# Mutating a nanobody against a Phycisphaerae DNA-binding protein

Our target was a DNA-binding protein from Phycisphaerae: MIEENKKPLYLGAMARCLRVPATWLRAEADAGRIPHLRAGSALLFDPEVVERIVLDRLRESSTRTKGGDE

We started from this nanobody, numbered sequentially along its chain: QVQLVESGGGLVQAGGSLRLSCAASGSTSNLVARGWYRQAPGKQRELVAAITYSGSTDYADSVKGRFTISRDNAKNTVYLQMNSLKPGDTAVYYCNLLLFRDNRFHEYWGQGTQVTVSS

Computed backbone of the complex, before any changes:
Amino acid sequence: MIEENKKPLYLGAMARCLRVPATWLRAEADAGRIPHLRAGSALLFDPEVVERIVLDRLRESSTRTKGGDE
Amino acid sequence: QVQLVESGGGLVQAGGSLRLSCAASGSTSNLVARGWYRQAPGKQRELVAAITYSGSTDYADSVKGRFTISRDNAKNTVYLQMNSLKPGDTAVYYCNLLLFRDNRFHEYWGQGTQVTVSS
């Protein structure tokens, strides 16, 4: 059962929202790296939760390259 | 393959406002997210604000309520509206663009634009 005030997305729509391939998103979900719910044979995603993962990646990017690279 | 052109930096008095822009050109069909980062001399680069393609945002605590990130997907441009500027906001500001290509994430960075806030 999906929360009433959330707009859960199926795999295809979630992947399009993120701009990633659906096959990649499914692999990440199956590996347990991206939170999801199973509804029968379908996967459902909370866009706020999944997009937080993308935002967290950008936050971590600030530590990848220190000066002196050039 | 992706070029980022930053603009809008400069010198401004404390309490003032600036609007940064970062236009992307080239292969941006798999754009995932964009960010603004800043680095003051002798400090580590830090995320200021981020926005996903769909419009979800994140902000550093130090800028919440003062800075607003936005984007225009049709123009491939991301903006940072900076209000109520403080001397501690003085830094080089960098635009970052995150793409997904070849089964991996790729990051592209702008050259940076100086923002100087005088007291």

All structures and binding effects here were predicted by a model, and experiments might show something different.

## The CDR loops and their partners

The first trial was F105N, in CDR3, where the binder's Phe105 rested against the target's Val20, Trp24 and Arg57. There was reason to expect far weaker binding than with the starting design, our first baseline. The mutant could not be placed reliably on the target. Presumably a small, polar asparagine could not replace a ring covering hydrophobic surface.

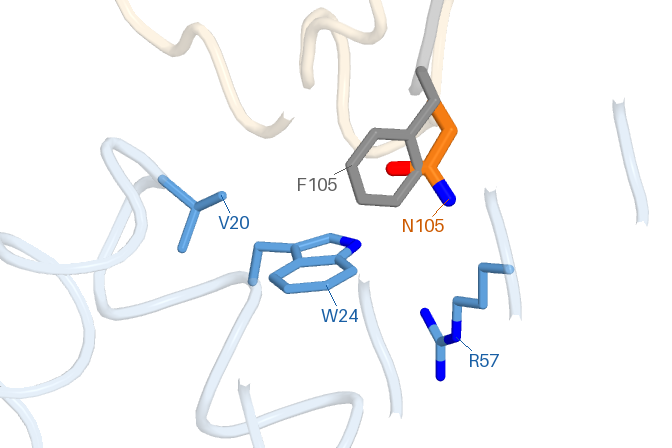
F105N, with the old side chain in gray, the new one in orange, and the target's Val20, Trp24 and Arg57 in blue. Only one of the repeated predictions is pictured each time, with dashes for its possible hydrogen bonds; the text goes by what most predictions agree on, which may be fewer bonds.

Next came N30L, in CDR1, where the binder's Asn30 only grazed the target's Arg19. This one went down as a large predicted regression from the baseline. No dependable complex emerged, and so slight an original contact did not explain the loss.

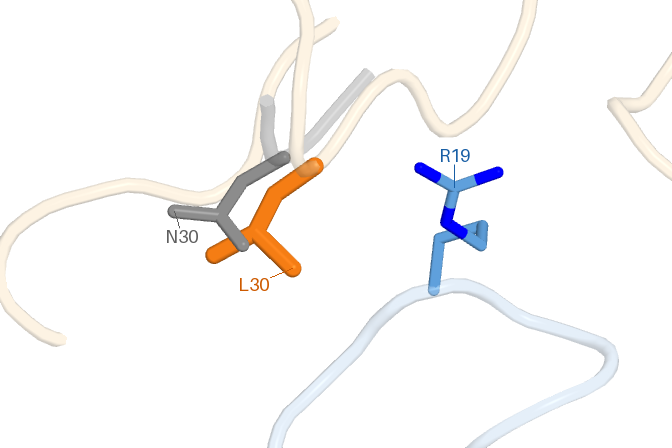
N30L beside the target's Arg19.

With L98I we returned to CDR3, where Leu98 lay against the target's Arg57 and Leu58. Introducing isoleucine gave us a steep decline in modelled binding, and left the new contacts uncertain. Isoleucine has the same atoms as leucine but branches closer to the backbone, so shape probably mattered here as well as hydrophobicity.

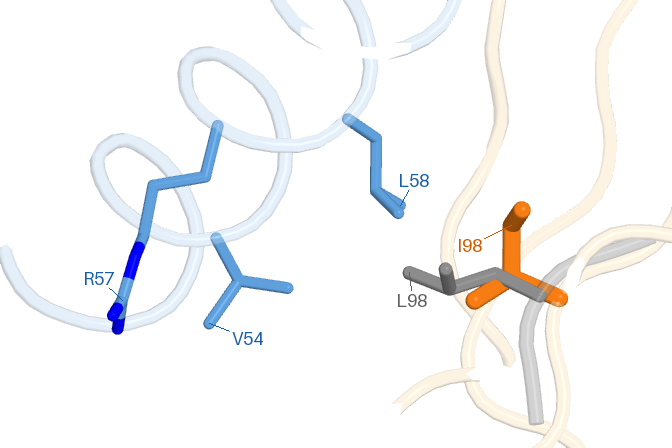
L98I with the target's Val54, Arg57 and Leu58.

A change was then made in CDR2: Y53L, replacing a tyrosine that both leaned on the target's Arg19 and hydrogen-bonded to it. The predicted outcome was a large decline, with no convincing bound arrangement. Leucine offers neither a hydroxyl nor an aromatic face, and the arginine may have needed either or both.

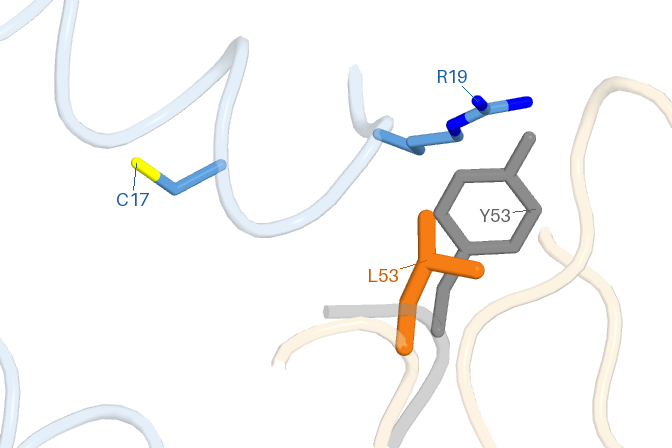
Y53L with the target's Cys17 and Arg19.

In S29F, the mutation fell on a CDR1 serine that made a backbone hydrogen bond to the target's Arg19. We had reason to expect much weaker binding from it, and the binder's position became uncertain. A backbone bond needs no particular side chain, but a bulky ring might have shifted the loop that presented it.

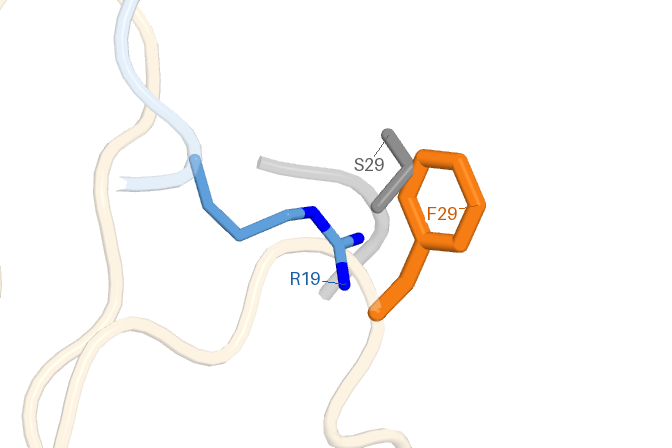
S29F beside the target's Arg19.

The next trial, F100I, replaced a CDR3 ring that sat against the target's Val20, Pro21 and Trp24. The prediction put it far below the baseline, with no trustworthy structure to inspect. Perhaps a branched side chain could not lie on this patch as a flat ring did.

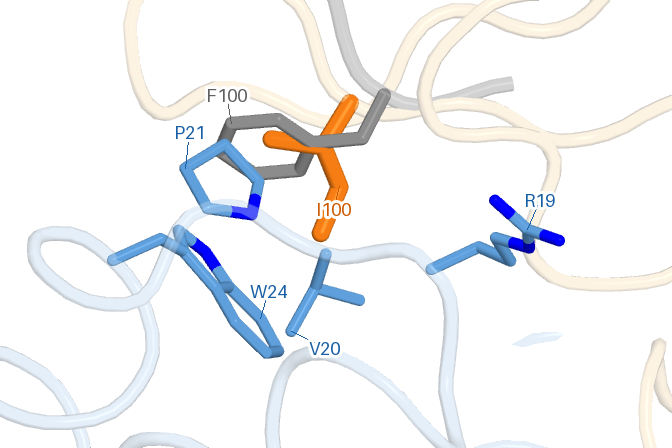
F100I with the target's Arg19, Val20, Pro21 and Trp24.

F100W offered the same three target residues a larger ring in place of phenylalanine. Introducing tryptophan brought a sharp fall in computed binding, and its contacts could not be established. Taken with isoleucine, this suggested a site sensitive to both shape and size. The starting design remained our baseline.

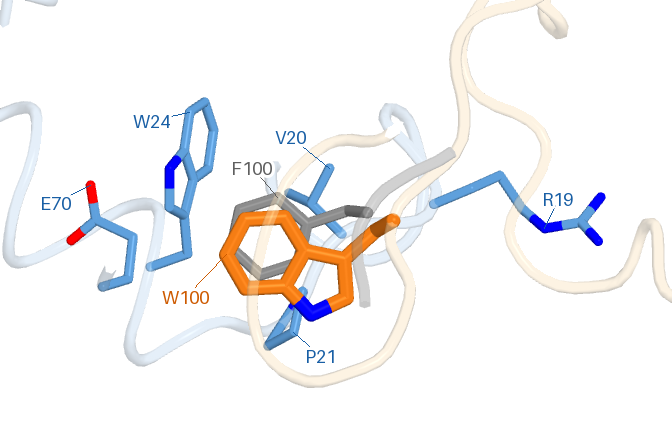
F100W with target residues including Val20, Pro21 and Trp24.

## CDR3 beside the target's Ser61

Further along CDR3, another change was made: E107L. The binder's Glu107 had formed a hydrogen bond with the target's Ser61 and a salt bridge with its Arg64. The predicted outcome was an improvement, and E107L was carried into the baseline.

Leu107 gave up both polar interactions and simply rested on Ser61. In the binder's framework, Tyr37 gained contact with the target's Arg59 and Thr63, and Arg45 hydrogen-bonded to the backbone of the target's Ser62. Meanwhile, the binder's Val32 and Ala33 eased away from the target's Val54 and Leu58, respectively, and Tyr37 lost its bond to that leucine's backbone. The gain may have come from this wider resettling, since an exposed salt bridge, competing with water, can be worth little.

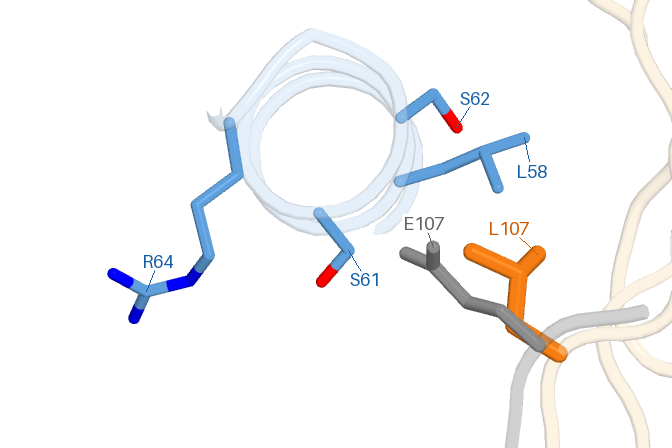
E107L with the target's Leu58, Ser61, Ser62 and Arg64.

## The target's Arg19 loop and Glu51 helix

Y53D put a negative charge in place of the binder's tyrosine, whose ring and hydrogen bond still engaged the target's Arg19. There was reason to expect far weaker binding than with the new baseline, and no reliable complex was found. Aspartate can pair with arginine, but it was probably too short here, or a poor substitute for the ring's surface.

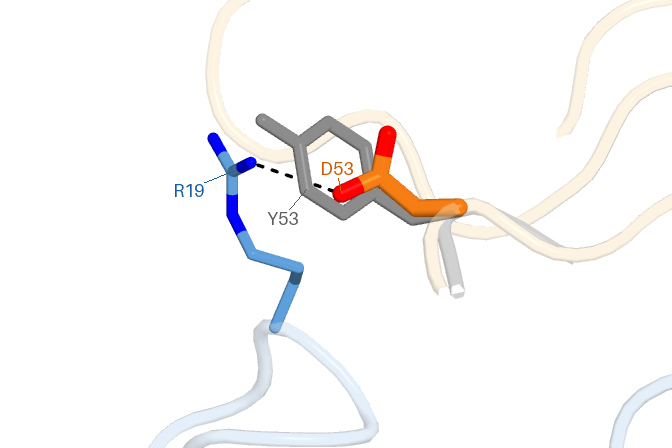
Y53D beside the target's Arg19.

F100H revisited the binder's phenylalanine on the target's Val20, Pro21 and Trp24. Predicted binding came out about level with the baseline, and we kept Phe100. Histidine held on to Val20 and Pro21, though it no longer lay closely against Trp24. Apparently a flat ring of roughly the original size was enough, although isoleucine and tryptophan had been tested on the earlier baseline.

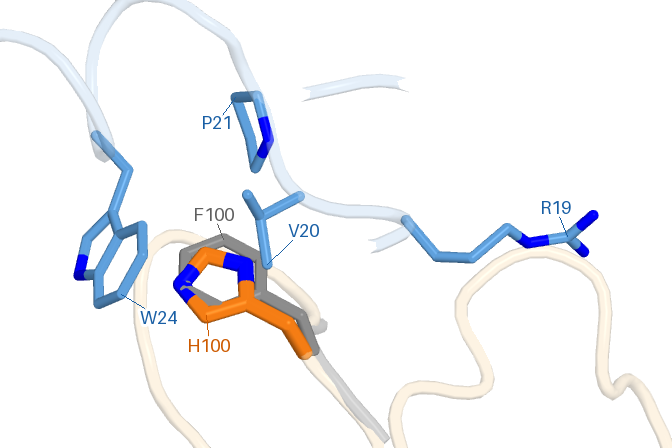
F100H with the target's Arg19, Val20, Pro21 and Trp24.

R34H took us to CDR1, where Arg34 only brushed the target's Leu58. Introducing histidine gave a decline in modelled binding, so the arginine stayed. His34 brushed the same leucine just as lightly, and the contacts left the decline unexplained.

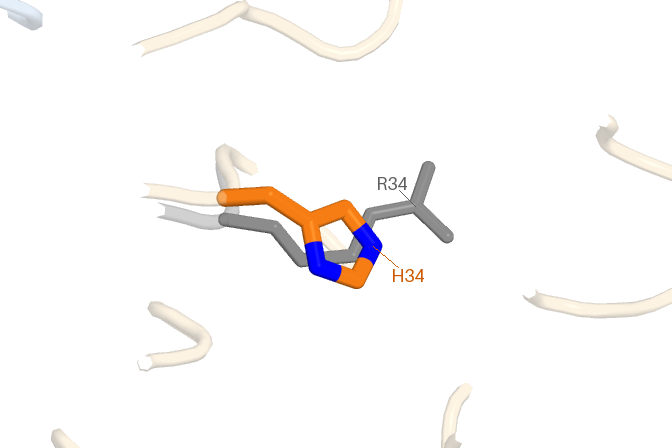
R34H, with no target residue close enough to be drawn.

Nearby, the binder received another mutation: V32S. Val32 had been in faint contact with the target's Leu18, Arg19, Val20 and Val54. The computed outcome was a large decline, even though Ser32 made a hydrogen bond to the backbone of Leu18. Valine may have filled a hydrophobic space or supported its own loop in a way the new bond could not repay.

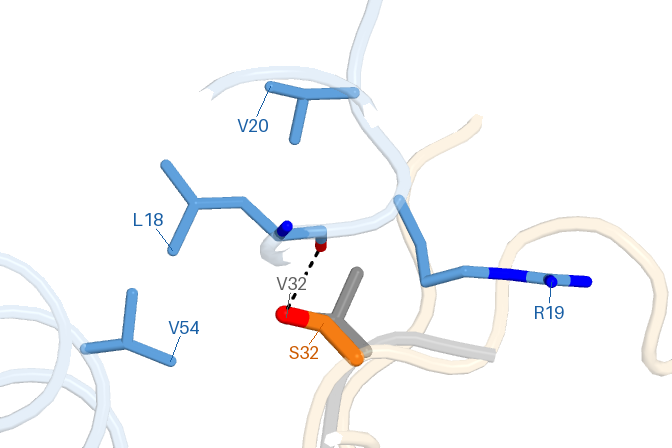
V32S with the target's Leu18, Arg19, Val20 and Val54.

In CDR2, S56K replaced a serine that nestled against the target's Glu51 and hydrogen-bonded to it. The calculation led us to expect much weaker binding, and it gave no clear placement for the binder. Despite the complementary charge, lysine was probably too long for a spot where a small hydroxyl already reached its partner.

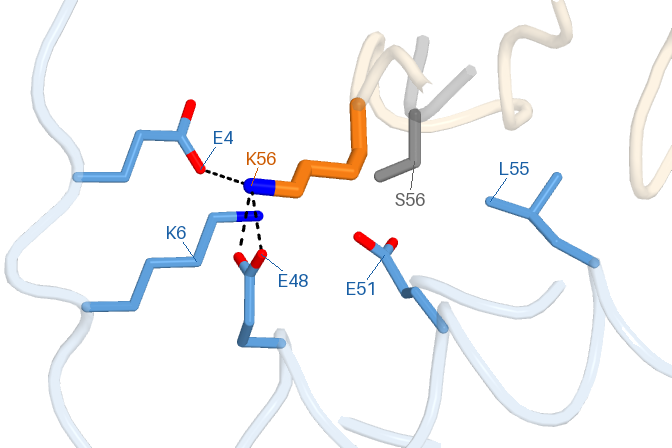
S56K with target residues including Glu48, Glu51 and Leu55.

## CDR1 and CDR2 at the target's Arg19

Then came L31Y, at a CDR1 leucine that, in this baseline, scarcely reached the target's Arg19. It went down as a predicted improvement, and joined E107L in the baseline. Tyr31 itself only skimmed the target's Leu18 and Arg19, but its binder neighbours, Asn30 and Val32, now pressed against that arginine. The benefit was therefore probably indirect, arising from how the loop sat.

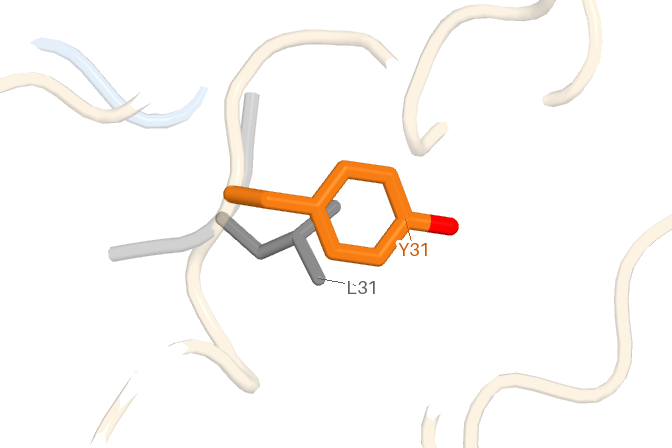
L31Y, with no target residue near enough to appear.

Y53W enlarged the CDR2 ring that lay on the target's Arg19 and hydrogen-bonded to it. Introducing tryptophan produced a steep drop in predicted binding, with no credible view of the new contacts. Aromatic character alone seemed insufficient, and tyrosine's dimensions or its hydroxyl probably counted too.

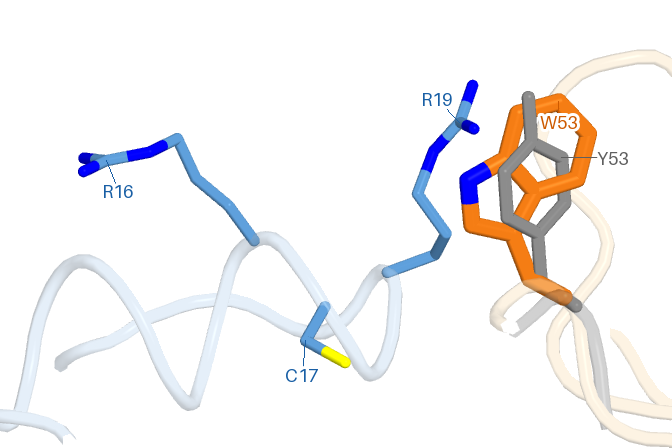
Y53W with the target's Arg16, Cys17 and Arg19.

A different change was made to that tyrosine, the hydrogen-bonding partner of the target's Arg19: Y53M. The modelled outcome was a large decline from the baseline. Met53 still lay against the arginine, but the hydrogen bond was gone. Together with leucine, aspartate and tryptophan, it suggested that the site favored tyrosine's particular combination of ring and hydroxyl.

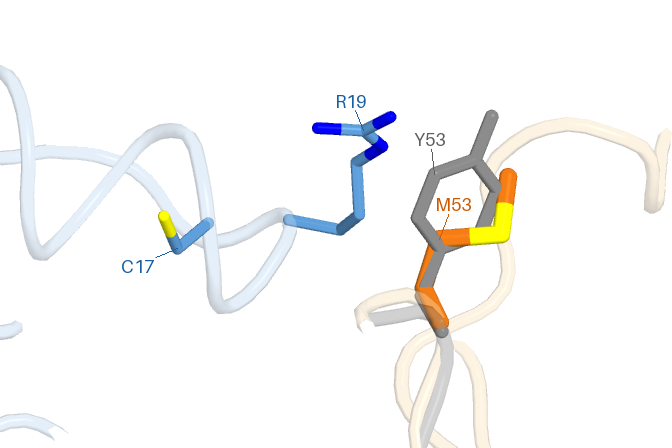
Y53M with the target's Cys17 and Arg19.

## The interface as a whole

The best design carried L31Y and E107L, and was predicted to bind far better than the start, with a confidently modelled interface: QVQLVESGGGLVQAGGSLRLSCAASGSTSNYVARGWYRQAPGKQRELVAAITYSGSTDYADSVKGRFTISRDNAKNTVYLQMNSLKPGDTAVYYCNLLLFRDNRFHLYWGQGTQVTVSS

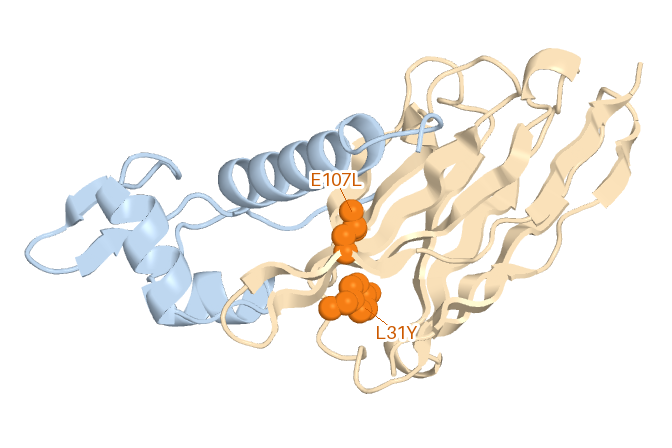
The final complex, with the target in pale blue, the binder in pale orange, and the side chains changed by L31Y and E107L as orange spheres.

So what did this target want from a binder? At its Arg19, the predictions favored a tyrosine at binder position 53, with CDR1's Asn30 and Val32 close alongside and Tyr31 probably helping to position them. Its Val20, Pro21 and Trp24 patch suited flat binder rings: phenylalanine at 105, and phenylalanine or histidine at 100.

Along the target's helix, Glu51 was met by the small hydroxyl side chains of the binder's Thr52, Ser54 and Ser56, of which only Ser56 was varied. The predictions favored leucines at binder positions 98 and 107, against the target's Leu58 and Ser61. The binder's Tyr37, Arg45, Leu47, Asn96 and Trp109 together covered the target's Arg59, Ser62 and Thr63, though no trial tested them.

As for what to avoid, the predictions went against replacing the binder's Tyr53, adding bulk at 29 or 56, branching near the backbone at 98 or 100, and enlarging the ring at 100. They also disfavored small polar residues at 32 and 105, leucine at 30 and histidine at 34. Offering an opposite charge or adding a hydrogen bond was not enough in itself, and both favored mutations came with new contacts elsewhere on the binder.